# Mutations in a nanobody designed against a putative transcriptional regulator

The target is a putative transcriptional regulator with C-terminal CBS domains from Alphaproteobacteria, possibly represented here by a single domain. The site comprises a strand near its N-terminus, the following helix, and a C-terminal segment rich in hydrophobic and acidic residues.

Target sequence: MQPMDLIARNEAQLAASLRRFRKKAGLTQADVGRAVQMRQATISELEAGSGAKLETLFAVLSALNLELVVRPRDANADIALEDLF

Starting binder, a nanobody (VHH): QVQLVESGGGLVQAGGSLRLSCAASGFTSDRIVMRWYRQAPGKEREWVAAIKVRDGITYYADSVKGRFTISRDNAKNTVYLQMNSLKPEDTAVYYCNVLRKTSSGIIEEYWGQGTQVTVSA

A model of the two together, with the target as the first chain:
Amino acid sequence: MQPMDLIARNEAQLAASLRRFRKKAGLTQADVGRAVQMRQATISELEAGSGAKLETLFAVLSALNLELVVRPRDANADIALEDLF
Amino acid sequence: QVQLVESGGGLVQAGGSLRLSCAASGFTSDRIVMRWYRQAPGKEREWVAAIKVRDGITYYADSVKGRFTISRDNAKNTVYLQMNSLKPEDTAVYYCNVLRKTSSGIIEEYWGQGTQVTVSA
């Protein structure tokens, strides 16, 4: 299986991506909560895109073996992307 | 399983033409943008052209406008880059790139392995 990047430009897209990775790992929200010492409701709020703390985000990224990559947008390359984002 | 396979690269004299292909398999979404990028030695990868799968609208970087044409086979998820009036500065590895939006709103990005284009003076 080739690794592929998921692109998020807002909280909802990031939340959906985290949910996808969690499910792929076979974990429940409660499982992740236990791993990072947080309540399941906190994980649920993150995956709903409800304005979670950055601390919560990075704890969950670590538990799922994920990292964030910050890269510049390319305005020229973005010209065709209006319908995606 | 999604796969992108580029082909059609090679060595060509300045003023010549090449046609690159990118065969995309494993896609089931209609919200797809297929793009070409290129990377010359010692330079950052740069965007070259794009086509929106749903409506067929095409876009080009200024450096290739009028010389390159991106197109798609309607029966297949295959995109082409027709490169005419090639110049030595077009020498690069050319990469197929796909962005796909899923029904759940997730944006996936896929890259091919690249195909070498070398334009001799």
């Amino acid at each position: 299986m080739q690794p592929m990047d998921l692109i998020a430009r807002n909280e909802a897209q990031l939340a959906a991506s985290l949910r996808r990775f969690r499910k792929k790992a076979g974990l429940t929200q409660a499982d992740v909560g236990r791993a990072v010492q947080m309540r399941q409701a906190t994980i649920s709020e993150l995956e709903a895109g409800s304005g979670a703390k950055l601390e919560t985000l990075f704890a969950v990224l670590s538990a799922l073996n994920l990292e964030l990559v910050v890269r510049p947008r390319d305005a020229n390359a973005d010209i065709a992307l209006e319908d995606l984002f | 399983q999604v796969q992108l396979v580029e082909s059609g690269g090679g060595l060509v004299q300045a003023g010549g033409s090449l046609r690159l292909s990118c065969a995309a398999s494993g896609f089931t979404s209609d919200r797809i943008v297929m793009r070409w990028y290129r990377q010359a030695p010692g330079k950052e990868r740069e965007w070259v052209a794009a086509i929106k799968v749903r409506d067929g609208i095409t876009y080009y970087a200024d450096s290739v406008k009028g010389r390159f044409t991106i197109s798609r086979d309607n029966a297949k998820n295959t995109v082409y880059l027709q490169m005419n009036s090639l110049k030595p500065e077009d020498t690069a590895v050319y990469y197929c790139n796909v962005l796909r939006k899923t029904s759940s709103g997730i944006i996936e990005e896929y890259w091919g392995q690249g195909t070498q284009v070398t334009v001799s003076a």

All structures and effects on binding are computed predictions, not measurements. Numbering runs sequentially along each chain and follows no antibody scheme. Every mutation is in the binder, and each trial modifies the running best, initially the starting design.

## Trial 1

CDR3 receives valine in place of Leu99 and leucine in place of Ile107. Leu99 touches target Leu81 and Leu84, while Ile107 touches target Ile7, Leu84 and Phe85 and pairs with the Ile7 backbone.

The design ranks about the same, and neither mutation is kept. Val99 retains both partners, and Leu107 keeps the backbone hydrogen bond while its packing shifts from target Ile7 to Gln13. Similar aliphatic side chains apparently suffice in this combination.

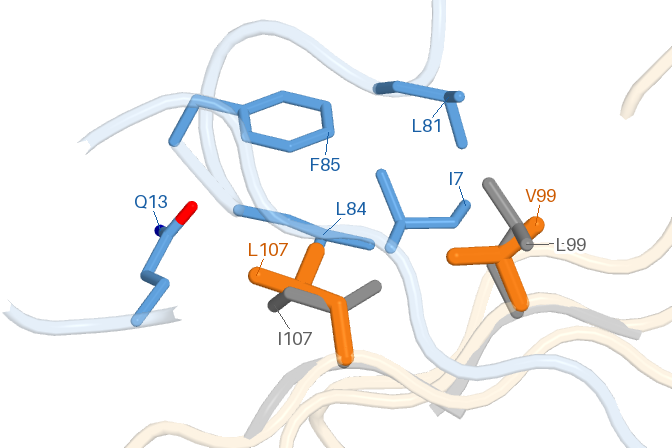
Leucine in place of Ile107 and valine in place of Leu99 (old side chains gray, new orange), with target Ile7, Gln13, Leu81, Leu84 and Phe85 (blue). Here and below, any dashes link polar atoms that lie close in one sampled model; only those that persist from model to model count as bonds in the text.

## Trial 2

Tyrosine in place of Lys52 changes a CDR2 residue that forms a salt bridge with target Asp83. The variant ranks far worse and cannot be placed reliably. A bulky ring may suit these acidic surroundings poorly.

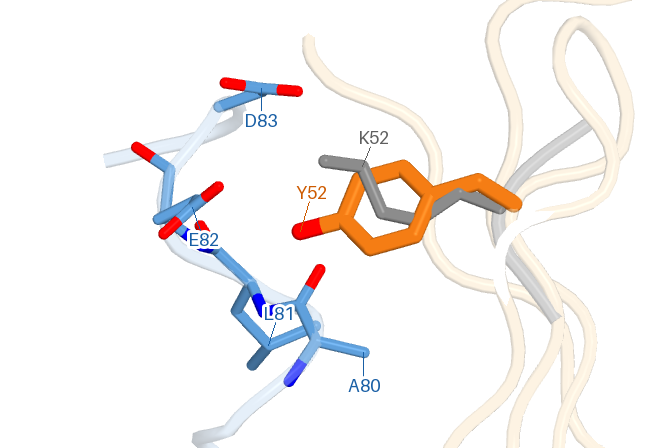
Tyrosine in place of Lys52, overlaid on the earlier pose, with target Ala80, Leu81, Glu82 and Asp83.

## Trial 3

Tyrosine in place of Ile107 enlarges the side chain lying against target Ile7, Leu84 and Phe85. This is predicted to be very damaging. No dependable binding mode emerges, perhaps because the ring is too large for that hydrophobic patch.

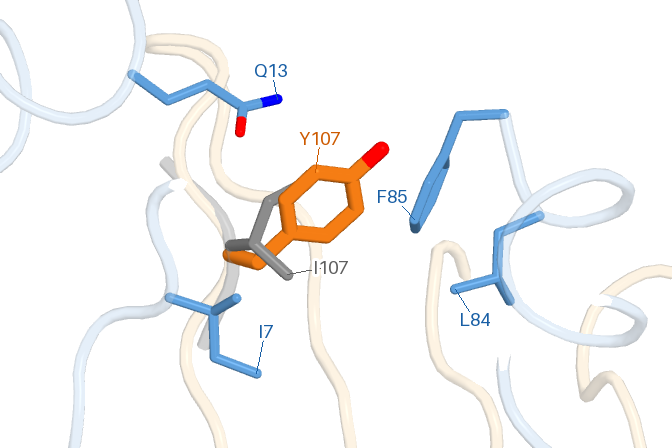
Tyrosine in place of Ile107, with target Ile7, Gln13, Leu84 and Phe85.

## Trial 4

This trial combines tyrosine in place of Arg31, in CDR1, with isoleucine in place of Lys52. The original residues engage the backbone and side chain of target Asp83, respectively. The pair ranks far worse, leaving the complex uncertain. Removing both positive charges beside an acidic segment is a plausible cause.

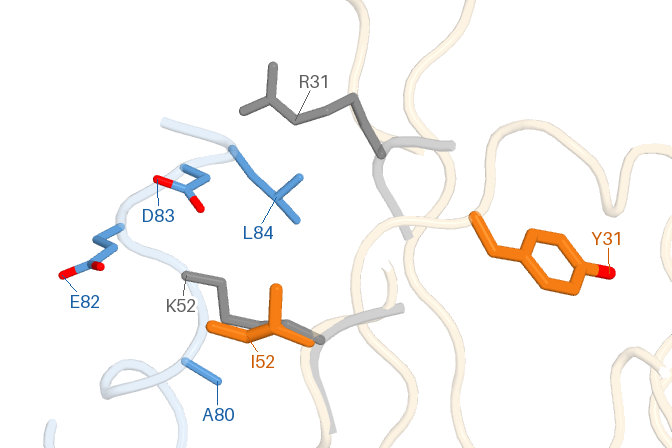
Isoleucine in place of Lys52 and tyrosine in place of Arg31, overlaid on the earlier pose, with target Glu82, Asp83 and Leu84.

## Trial 5

Phenylalanine in place of Lys52 replaces the salt-bridge partner of target Asp83 with a nonpolar ring. The design ranks far worse, with no trustworthy pose. Since tyrosine fares similarly, its hydroxyl is probably not the problem.

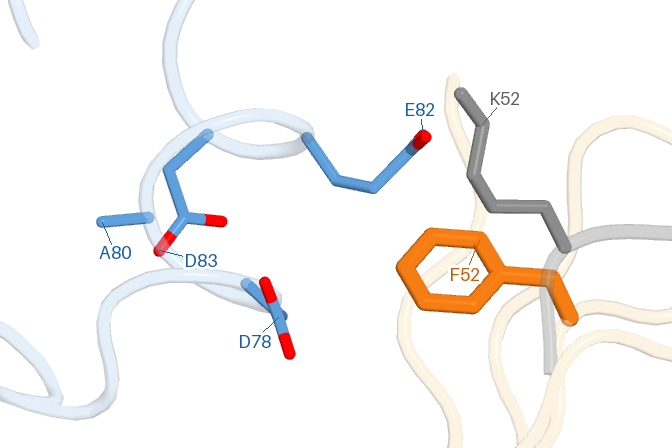
Phenylalanine in place of Lys52, with target Asp78, Ala80, Glu82 and Asp83.

## Trial 6

CDR3 takes lysine in place of Ile106 and proline in place of Ile107. Ile106 rests on target Leu6, Ala16, Ser17 and Arg20, and Ile107 pairs with the backbone of target Ile7.

The combination is predicted to be severely damaging, and its placement is unresolved. Proline cannot donate a backbone hydrogen bond, and lysine brings charge to a packing site, so either could be responsible.

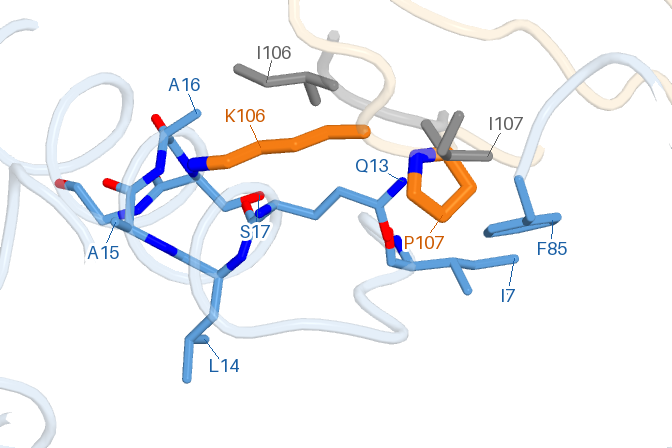
Proline in place of Ile107 and lysine in place of Ile106, overlaid on the earlier pose, with target Ile7, Ala16, Ser17 and Phe85.

## Trial 7

Glutamate in place of Tyr59 changes a CDR2 residue that covers target Ile79 and Ala80. It ranks worse. Glu59 only grazes Ala80, and binder Arg31 loses its hydrogen bond to target Asp83. A carboxylate is probably a poor substitute for a ring on this nonpolar surface.

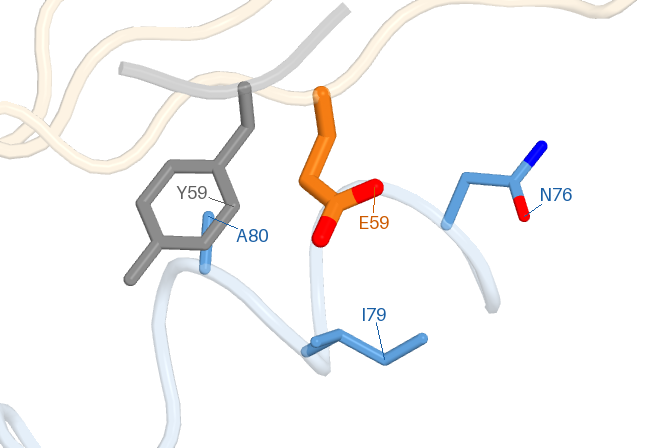
Glutamate in place of Tyr59, with target Asn76, Ile79 and Ala80.

## Trial 8

Proline in place of Tyr110 alters the CDR3 residue lying against target Met4. The variant ranks far worse and has no convincing placement. Proline removes the aromatic surface and may distort the adjacent strand pairing.

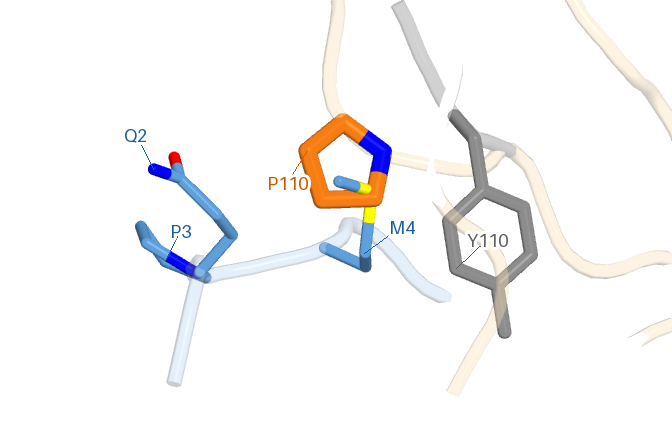
Proline in place of Tyr110, overlaid on the earlier pose, with target Gln2, Pro3 and Met4.

## Trial 9

Asparagine in place of Asp55 accompanies aspartate in place of Glu108. Asp55, in CDR2, has no consistent target contact, whereas Glu108, in CDR3, touches target Leu6 and forms a salt bridge with Arg20.

The result ranks worse. Asp108 keeps the bridge but touches target Met4 instead of Leu6. Its shorter reach may matter, although an effect of Asn55 cannot be excluded.

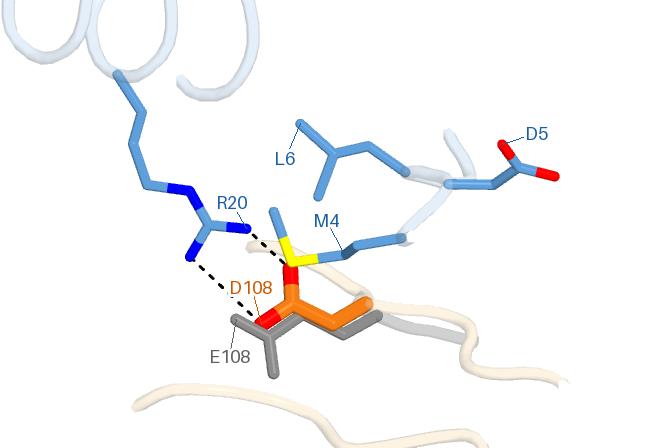
Aspartate in place of Glu108, with target Met4, Asp5, Leu6 and Arg20.

## Trial 10

The mutations are valine in place of Tyr59 and serine in place of Glu109. Tyr59 covers target Ile79 and Ala80. Glu109, in CDR3, pairs with the backbone of target Asp5, sits near its like charge, touches Ile7 and bridges to Arg71.

Together they are predicted to be damaging. Ser109 retains the backbone bond and Ile7 contact but loses the salt bridge, while Val59 scarcely reaches the target. Either loss could outweigh any relief of charge repulsion.

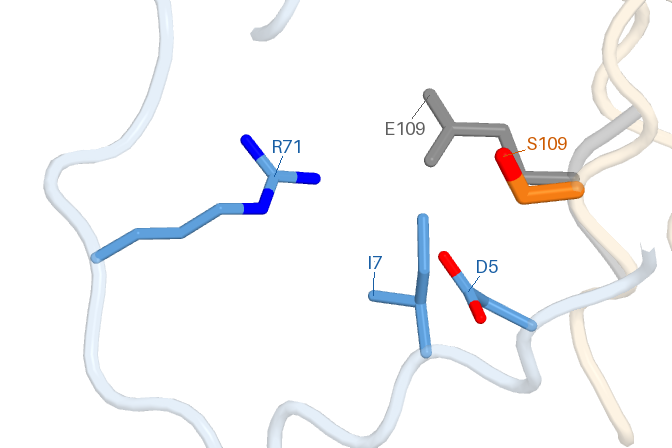
Serine in place of Glu109, with target Asp5, Ile7 and Arg71.

## Trial 11

Aspartate in place of Ala50 (CDR2) joins tyrosine in place of Ser104 (CDR3). The original residues just brush target Ala80 and Ala16, respectively.

This design ranks worse. Tyr104 remains peripheral and Asp50 hydrogen-bonds to target Asn76, but binder Val33 and Trp47 lose contact with target Leu81 and Ala77, respectively. The rearrangement may cost more than the new contacts provide.

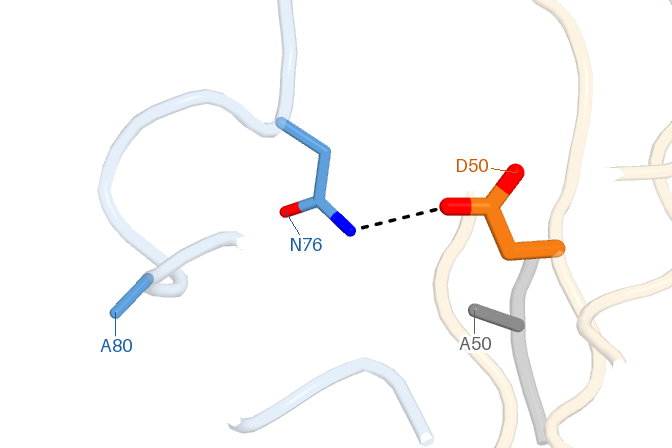
Aspartate in place of Ala50, with target Asn76 and Ala80.

## Trial 12

Lysine in place of Ile107 and tyrosine in place of Glu109 change the residues paired with the backbones of target Ile7 and Asp5. The variant ranks far worse, without a reliable complex. Charge in the hydrophobic patch, or loss of the bridge to target Arg71, could explain this.

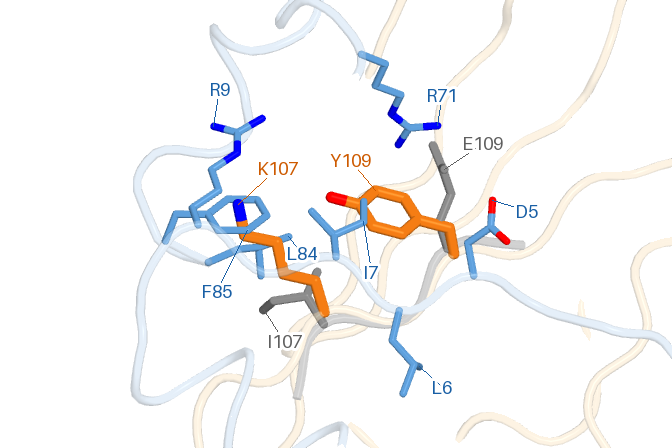
Lysine in place of Ile107 and tyrosine in place of Glu109, overlaid on the earlier pose, with target Asp5, Ile7, Arg71 and Phe85.

## Trial 13

Aspartate in place of Lys52 reverses the charge facing target Asp83, and tryptophan in place of Tyr110 enlarges the ring on target Met4. The design ranks better and becomes the running best.

Asp52 makes no stable target contact, but binder Arg31 and Arg54 now both form salt bridges with Asp83, so the lysine is dispensable here. Trp110 stays on Met4. The gain may reflect the reorganized charges, the larger ring, or both.

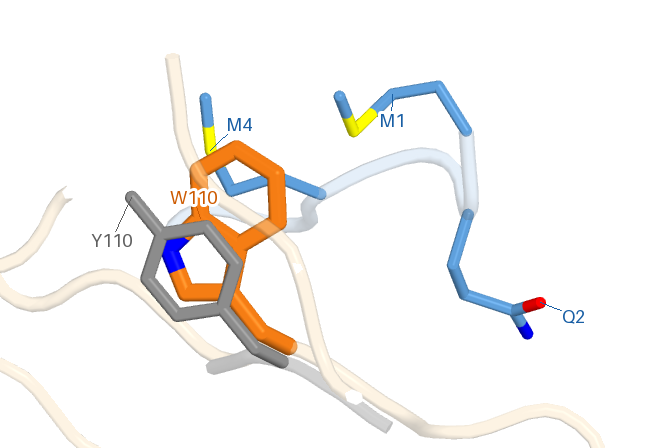
Tryptophan in place of Tyr110, with target Met1, Gln2 and Met4.

## Trial 14

Tyrosine in place of Glu108 changes a residue now touching target Met4 and Leu6 and bridging to Arg20. The mutation is predicted to be highly damaging, and the pose becomes uncertain. The position probably needs a negative charge, a slimmer side chain, or both.

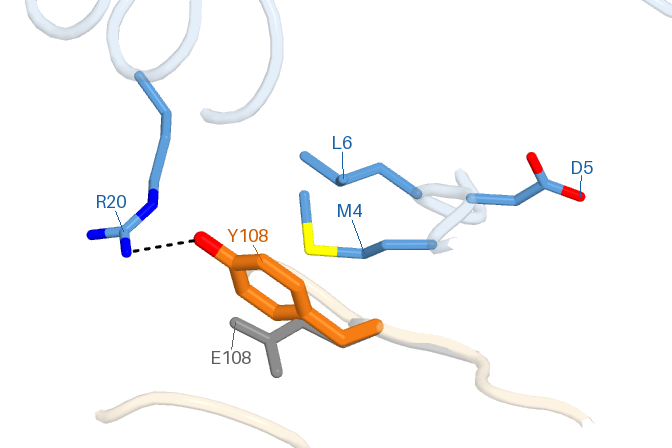
Tyrosine in place of Glu108, with target Met4, Asp5, Leu6 and Arg20.

## Trial 15

Leucine in place of Tyr59 comes with arginine in place of Thr102. Tyr59 lies on target Ile79 and Ala80, and Thr102, in CDR3, grazes target Arg20. The pair ranks far worse and yields no credible placement. Lost aromatic packing and repulsion between the arginines are both possible causes.

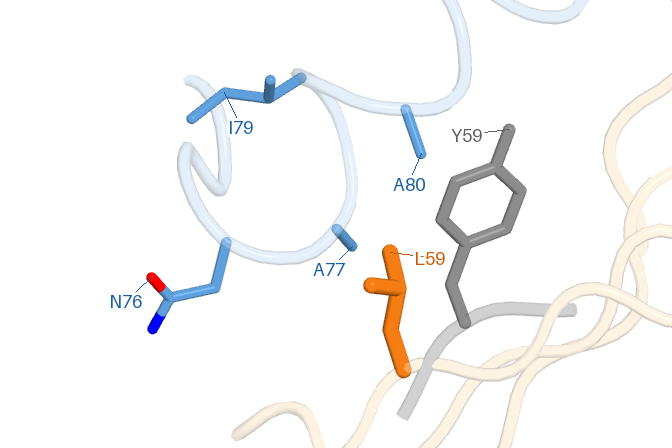
Leucine in place of Tyr59, with target Asn76, Ala77, Ile79 and Ala80.

## Trial 16

Leucine in place of Ile107, this time alone, reshapes the side chain against target Ile7, Leu84 and Phe85. It ranks far worse.

Leu107 keeps the backbone bond but trades target Leu84 for Leu81, and binder Arg31 and Arg54 lose their bridges to target Asp83. The contrast with trial 1 suggests that tolerance of leucine depends on the rest of the binder, which differs at positions 52, 99 and 110.

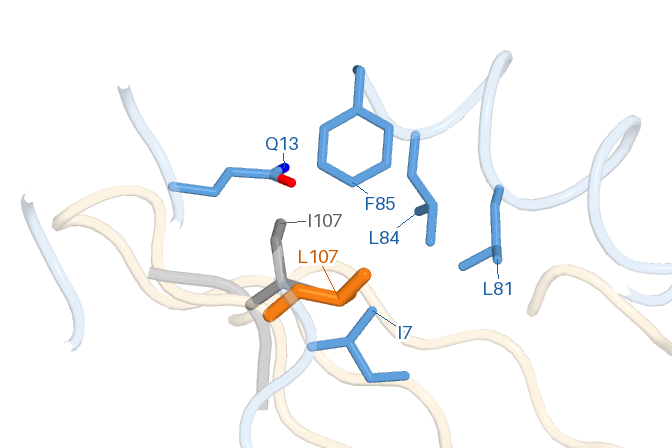
Leucine in place of Ile107, with target Ile7, Leu81, Leu84 and Phe85.

## Trial 17

Aspartate in place of Thr102 changes a residue in marginal contact with target Arg20. The mutation is predicted to be advantageous and joins the running best. Asp102 forms a salt bridge with Arg20, while binder Ile107 shifts its packing from target Ile7 to Gln13. The added charge pairing is the likely benefit.

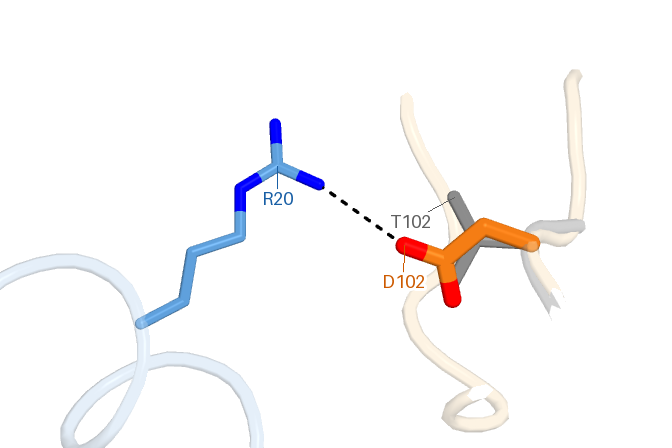
Aspartate in place of Thr102, with target Arg20.

## Trial 18

Glycine in place of Arg54 is combined with tyrosine in place of Trp110. Arg54, in CDR2, bridges to target Asp83, and Trp110 touches target Gln2 and Met4.

The variant ranks far worse and is not kept. Gly54 has no lasting target contact, and Tyr110 retains only Met4. The lost bridge and the smaller ring may both contribute.

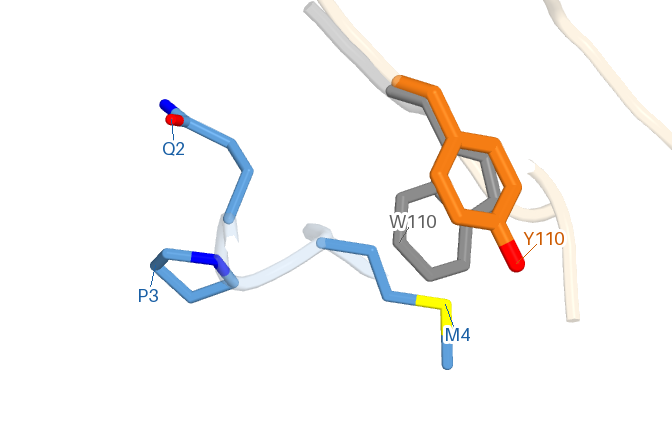
Tyrosine in place of Trp110, with target Gln2, Pro3 and Met4.

## The final design and what the predictions favor

The overall best, from trial 17, carries aspartate in place of both Lys52 and Thr102, and tryptophan in place of Tyr110. It ranks better than the start, and its interface is predicted with moderate confidence.

Final sequence: QVQLVESGGGLVQAGGSLRLSCAASGFTSDRIVMRWYRQAPGKEREWVAAIDVRDGITYYADSVKGRFTISRDNAKNTVYLQMNSLKPEDTAVYYCNVLRKDSSGIIEEWWGQGTQVTVSA

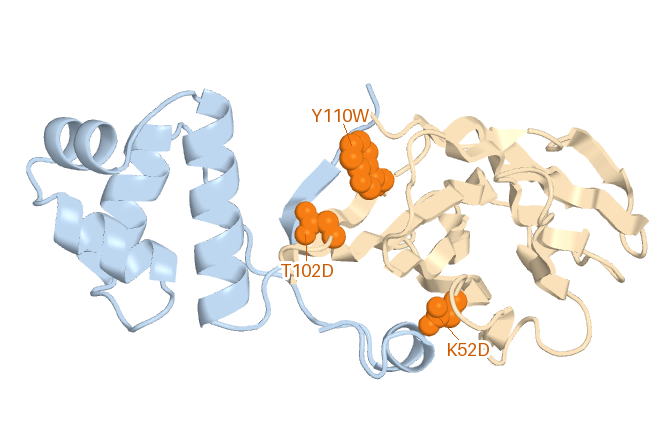
The final complex, with the target pale blue, the binder pale orange, and side chains that differ from the start as orange spheres.

The predictions favor a CDR3 whose backbone pairs with target Ile7 and Asp5 through binder positions 107 and 109, supported by isoleucines at 106 and 107 and an aromatic ring at 110. Acidic side chains complement the target's arginines: binder Asp102 and Glu108 meet Arg20, and binder Glu109 meets Arg71.

On the target's C-terminal segment, the favored design sets binder Arg31 and Arg54 against target Asp83. Binder Tyr59, Trp47, Val33 and Leu99 cover the nearby nonpolar surface, although Trp47 and Val33 are untested.

The predictions disfavor tyrosine or phenylalanine at binder position 52, tyrosine at 107 or 108, and replacement of Tyr59. Even leucine at 107 is risky. Proline in the pairing stretch of CDR3 is best avoided, as is, on the evidence of paired mutations only, positive charge at 102, 106 or 107.